Researcher: The target is an IDEAL domain-containing protein from Cohnella, possibly just one domain of it. The site is mostly helical, and the binder is a nanobody.

Target sequence: MNRYEKRIDGLRAVEVLCYSVCLHLLIEEQRANLAAKAALIDLYADERFWELEGRDRECRVRQLAVSRSIQAMQNR

Starting nanobody: DVQLVESGGGLVQAGGSLRLSCAASGFTGPAILMYWGRQAPGKGREWVSGIVPRINFIYYADSVKGRFTISRDNAKNTLYLQMNNLKPEDTALYYCARKDASGNLRLYWGQGTQVTVSS

The predicted pose of the binder on its target:
């Protein structure tokens, strides 16, 4: 599996955590899904995320999910 | 009526410290989200640090990590931001915001408290 495929698998592994945080904050599933997708795009581009493992990686996921959820609240 | 009131801002020299407080009143449920944001003149809003109580998560923006500490006192319904080693680029209007579980689910914010850091 090449580097690209390993990274896509890494994002899939955190999709549920990311969505769960967004849903907790935004309540509405459509808004939560949009924010979670944006956060996953942010995570893909974040070199720090790819250097982290375990609890530290989960913390980064929560950080970006919360950030995108707050942006959604402020914009709408 | 719900209310968020910030205090503790002021003028401070670079390298100094300030402690901001945000007193909440009128909220009847637990907080889903509490955070500090800031807005510098001519810039967009930036969230600085926040707490998501249910998942025991605390967030810091990269620009303040290691210098700022968020905390809360649930008995006083107050959110704090301890700001150390302040820099001129920290100059902004600081505001707190809260989303409550009391069924309203709206995001509330205060008027803010000005922090000005001189060199």

Modeller: All structures and outcomes here are computed predictions, untested by experiment. Numbering is sequential along each chain, not by an antibody scheme. Each round makes replacements in the parent sequence, the best nanobody so far.

Researcher: What's the binding verdict on K99V, in CDR3?

Modeller: Unfavorable: weaker predicted binding. The lysine hydrogen-bonds to the backbone of target L25 and rests against target M73. The variant cannot be placed reliably, but short, nonpolar valine cannot supply that bond, which may explain the loss.

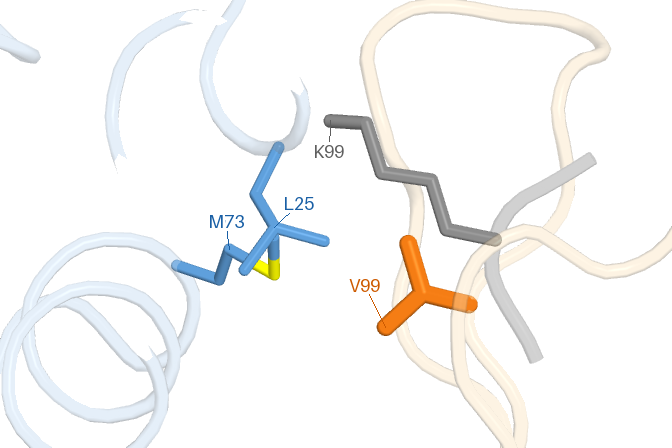
K99V beside target L25 and M73, with the old side chain gray, the new one orange and target residues blue. These views use one predicted model apiece and draw its polar contacts as dashes; the text goes by what most predictions agree on, which may be fewer bonds.

Researcher: Does I32L+R54Q give better affinity than the parent sequence has?

Modeller: No, poorer predicted affinity. In CDR1, I32 touches target H24 and L25, while R54 in CDR2 leans on the same histidine. No dependable arrangement emerges for the variant, and neither replacement can be blamed alone.

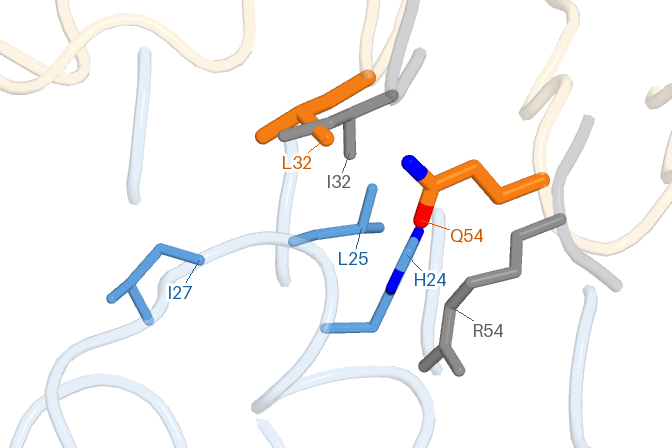
I32L+R54Q with target H24, L25 and I27.

Researcher: I was wondering whether F57Q+L107Y makes this a weaker binder.

Modeller: Yes, it is predicted to be weaker. F57 in CDR2 lies against target C59, R62, Q63 and V66, and L107 in CDR3 meets target M73. The new contacts are uncertain, though added polarity may suit these packing roles poorly.

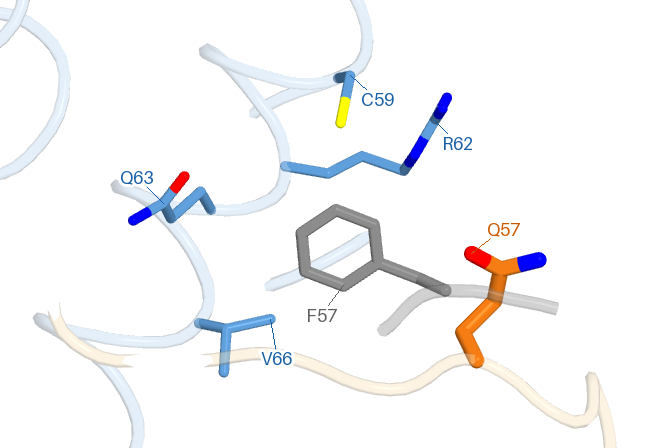
F57Q with target C59, R62, Q63 and V66.

Researcher: I'm worried I32F might wreck binding. Should I be?

Modeller: Yes, binding is predicted to worsen. A rigid ring may not fit where isoleucine meets target H24 and L25, although the variant's position is too uncertain to show that.

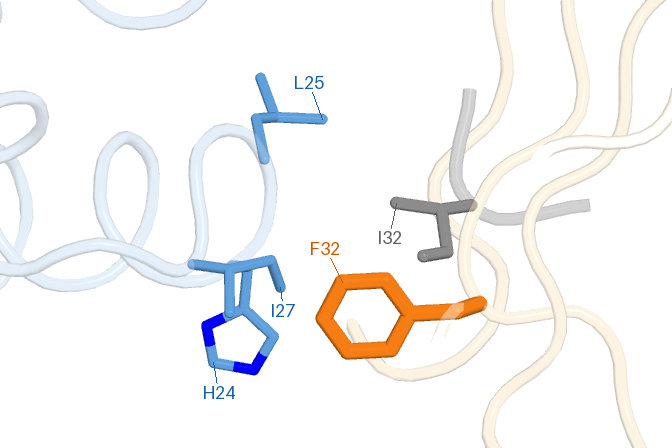
I32F with target H24, L25 and I27.

Researcher: Explain whether L33W+Y35L, in CDR1, gains or loses affinity.

Modeller: It loses predicted affinity. Both original side chains touch target I70; the leucine also reaches target M73, and the tyrosine hydrogen-bonds to target Q74. The variant finds no convincing fit. Extra bulk at 33 or the missing hydroxyl at 35 could be responsible.

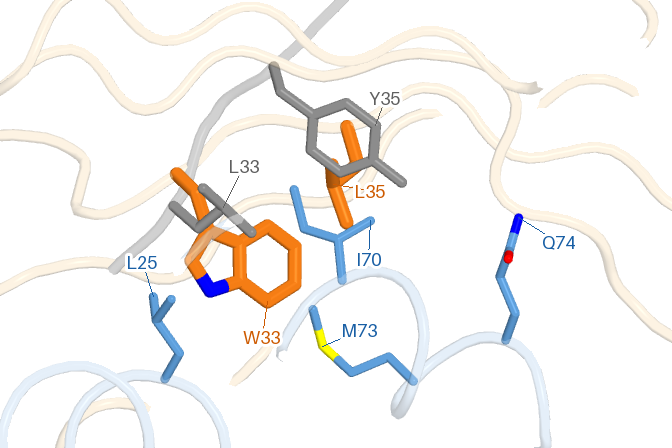
L33W+Y35L with target L25, I70, M73 and Q74.

Researcher: Does F57W strengthen or weaken the complex?

Modeller: It weakens the modelled complex, leaving its geometry unresolved. Tryptophan is still aromatic, so I infer that size or shape matters where phenylalanine lies along the target helix from C59 to V66.

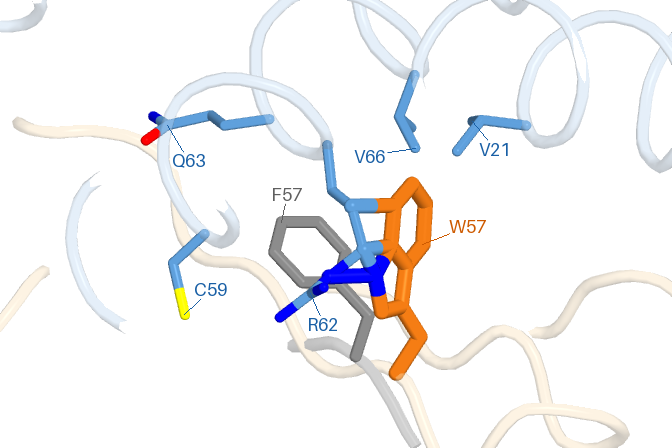
F57W with target V21, C59, R62, Q63 and V66.

Researcher: What's the verdict on L107F?

Modeller: Unfavorable: weaker binding is expected. Leucine's branched side chain may fit target M73 better than a flat ring, but the ring's contacts cannot be assigned. The starting nanobody remains the parent sequence.

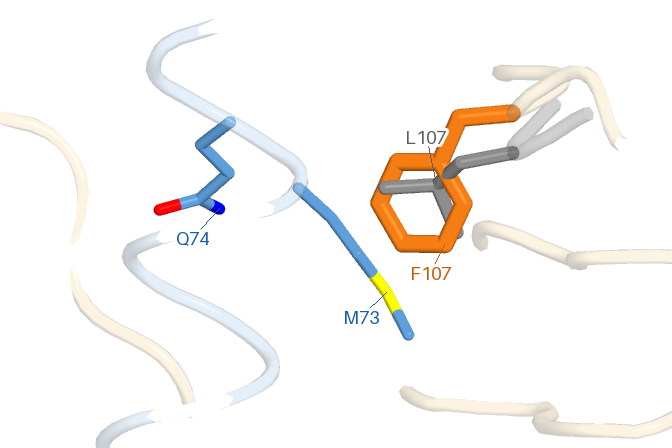
L107F with target M73 and Q74.

Researcher: Does I55L+L105G give better affinity than the parent sequence has?

Modeller: Yes, better predicted affinity, and both replacements carry forward. In CDR2, I55 only grazes target V21 and R62, whereas leucine settles against target V21 and H24. In CDR3, glycine gives up L105's contact with target I27. Elsewhere, binder framework residue D62 gains a salt bridge to target R60. Leucine's different branching may improve the fit, but the two replacements' effects are not separated.

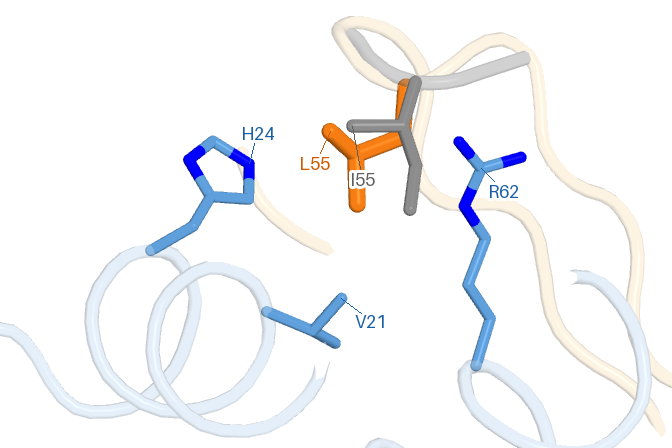
I55L with target V21, H24 and R62.

Researcher: Can you tell me if I32R+L33I makes it a weaker binder?

Modeller: Not weaker; predicted to be stronger, in fact, so this becomes the parent sequence. Arginine keeps the contacts with target H24 and L25, reaches target I27 and hydrogen-bonds to the histidine's backbone. Its long stem can pack while its tip donates the bond. Isoleucine at 33 retains target I70 and M73 and adds target L25. Either replacement or both could be helping.

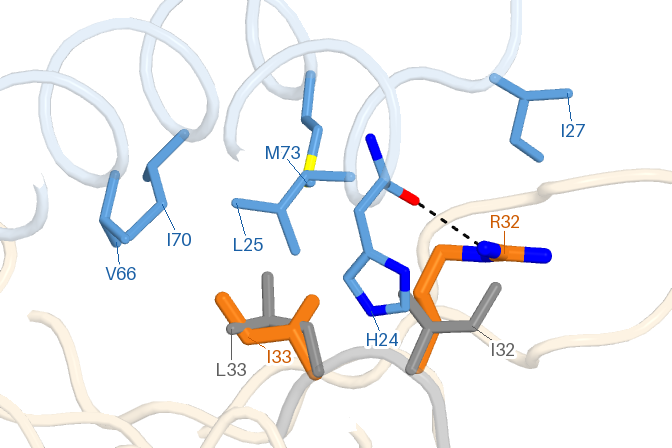
I32R+L33I with target H24, L25, I27, V66, I70 and M73.

Researcher: Should I worry that I33W+Y59N might wreck binding?

Modeller: Yes, binding is predicted to worsen greatly. Binder I33 sits among nonpolar target L25, I70 and M73, while Y59 in CDR2 now touches target Q63 and V66. The variant has no trustworthy placement. Tryptophan may crowd the first patch, and asparagine may cover too little of the second.

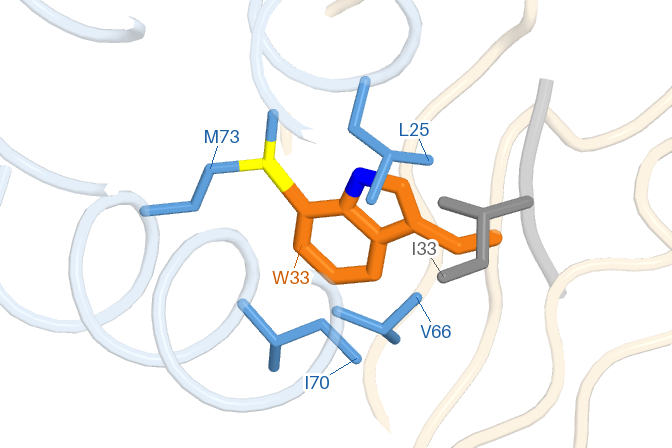
I33W with target L25, V66, I70 and M73.

Researcher: Explain whether Y59F gains or loses affinity.

Modeller: It gains a great deal of predicted affinity and joins the parent sequence. Without its hydroxyl, the ring trades target Q63 for I70 while keeping V66, a nonpolar setting that plausibly suits phenylalanine. Binder K65 also no longer sits close to target R48, which may ease repulsion between their positive charges.

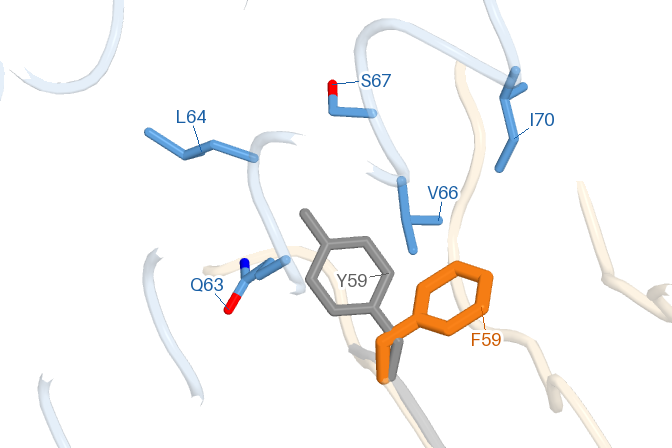
Y59F with target Q63, L64, V66, S67 and I70.

Researcher: Does R54I strengthen or weaken the complex?

Modeller: It weakens it, by prediction. Isoleucine touches target H24 as arginine does, so that contact does not explain the result. However, neighbouring binder L55 loses its hold on the histidine, suggesting an indirect effect through the loop.

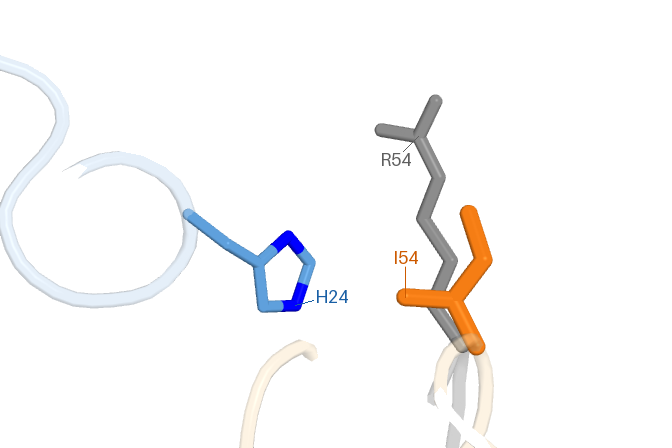
R54I with target H24.

Researcher: What's the binding verdict on I33K+K99M?

Modeller: Unfavorable: far weaker predicted binding. Binder K99 still touches target M73 and now lies near the like-charged target R31. Methionine would remove that repulsion, but lysine at 33 would bring charge among target L25, I70 and M73. That cost may dominate, though the variant's interface is too uncertain to tell.

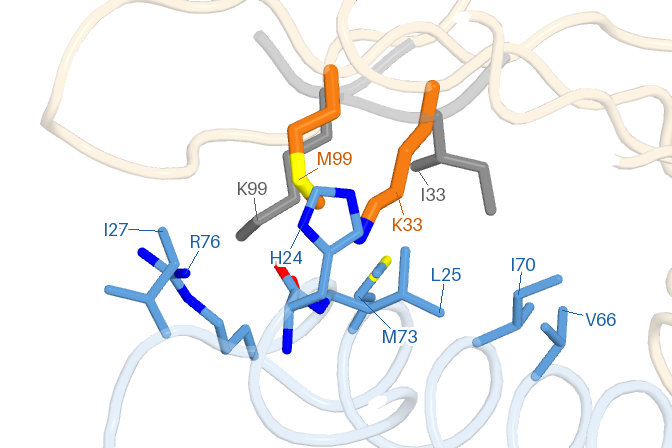
I33K+K99M laid onto the parent sequence's pose, with target H24, L25, I27, V66, I70, M73 and R76.

Researcher: Does L55T+F59Y give better affinity?

Modeller: No, much poorer predicted affinity. Smaller, polar threonine loses leucine's packing with target V21 and H24, and the restored tyrosine touches target Q63 and V66 rather than V66 and I70. Binder W47 also loses contact with target Q63, and binder D62 its salt bridge to target R48. The earlier Y59F round suggests the reversal contributes; threonine's share is unknown.

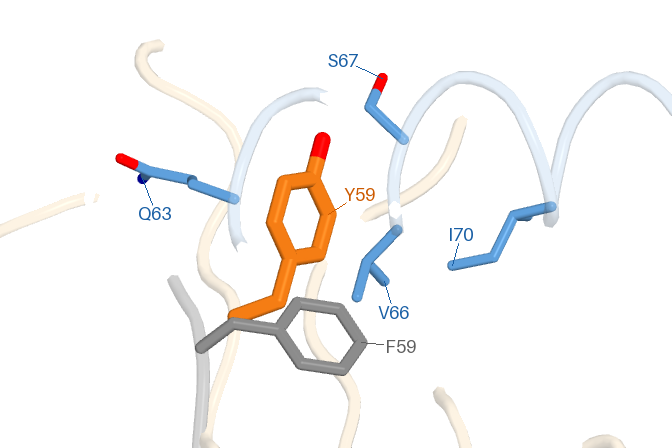
F59Y with target Q63, V66, S67 and I70.

Researcher: I was wondering whether R32W makes it a weaker binder.

Modeller: Yes, far weaker in the prediction. Tryptophan merely brushes target H24, L25 and I27, and the backbone hydrogen bond disappears. A bulky ring apparently cannot substitute for arginine's flexible reach and polar tip.

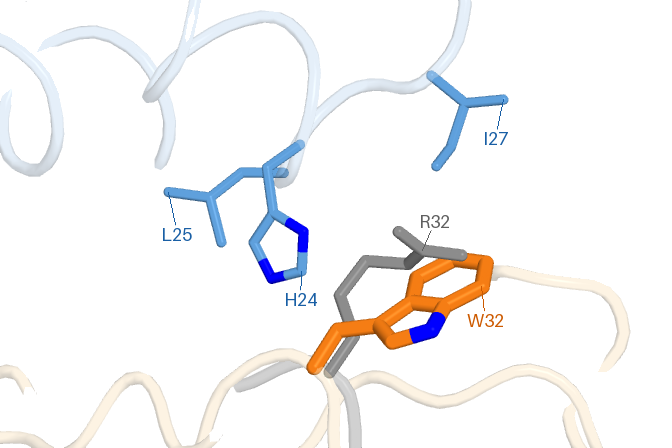
R32W with target H24, L25 and I27.

Researcher: I'm worried about R32L+K99F. Should I be?

Modeller: Yes, binding is predicted to worsen sharply. Leucine keeps only target I27, losing the hydrogen bond, while phenylalanine meets target M73 as lysine does. Losses spread further: binder Y35 and D62 no longer hydrogen-bond to target Q74 and Q63, respectively, and binder L55 leaves target V21. Together the replacements may shift how the nanobody sits.

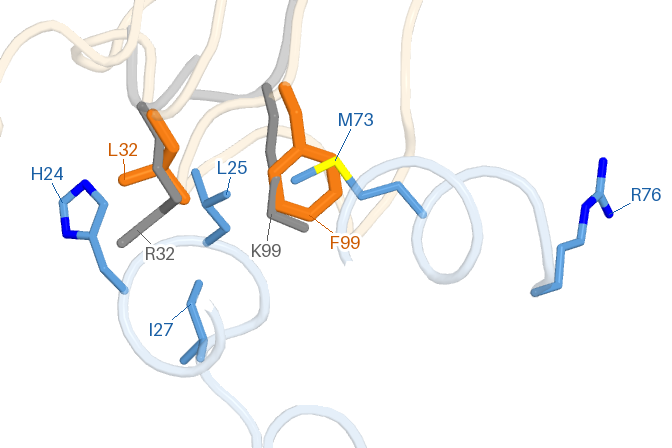
R32L+K99F with target H24, L25, I27, M73 and R76.

Researcher: Which design is best overall?

Modeller: The one carrying I32R+L33I+I55L+Y59F+L105G. It is predicted to bind far better than the start, with a confidently modelled interface.

Final nanobody: DVQLVESGGGLVQAGGSLRLSCAASGFTGPARIMYWGRQAPGKGREWVSGIVPRLNFIFYADSVKGRFTISRDNAKNTLYLQMNNLKPEDTALYYCARKDASGNGRLYWGQGTQVTVSS

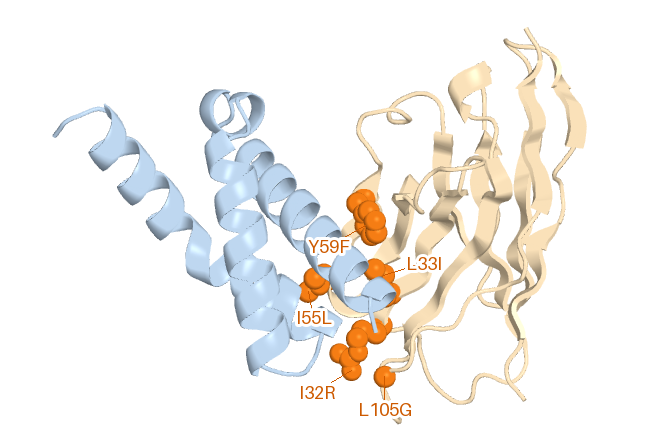
The final complex, with the target pale blue, the binder pale orange and side chains that differ from the start as orange spheres.

Researcher: What does this target want from a binder?

Modeller: The predictions favor closely fitting nonpolar side chains supported by polar bonds. In CDR2, that means phenylalanine at 59 against target V66 and I70, the clearest single gain, and phenylalanine at 57 along the same helix. Leucine at 55 covers target V21 and H24, with arginine at 54 beside it. In CDR1, they favor arginine at 32, reaching the backbone of target H24, paired with isoleucine at 33 among target L25, I70 and M73.

The favored design also keeps binder Y35 bonded to target Q74, and binder K99 and L107 against target M73. Its framework joins in through W47, Y60, Y95 and D62, the last bridging to target R48 and R60, though no round varies those framework positions.

The predictions argue against aromatic rings at binder positions 32 and 107, tryptophan at 57, a hydroxyl on the ring at 59, isoleucine at 54 and valine at 99. Bulk or charge at 33 also looks unfavorable, though that evidence comes only from paired replacements.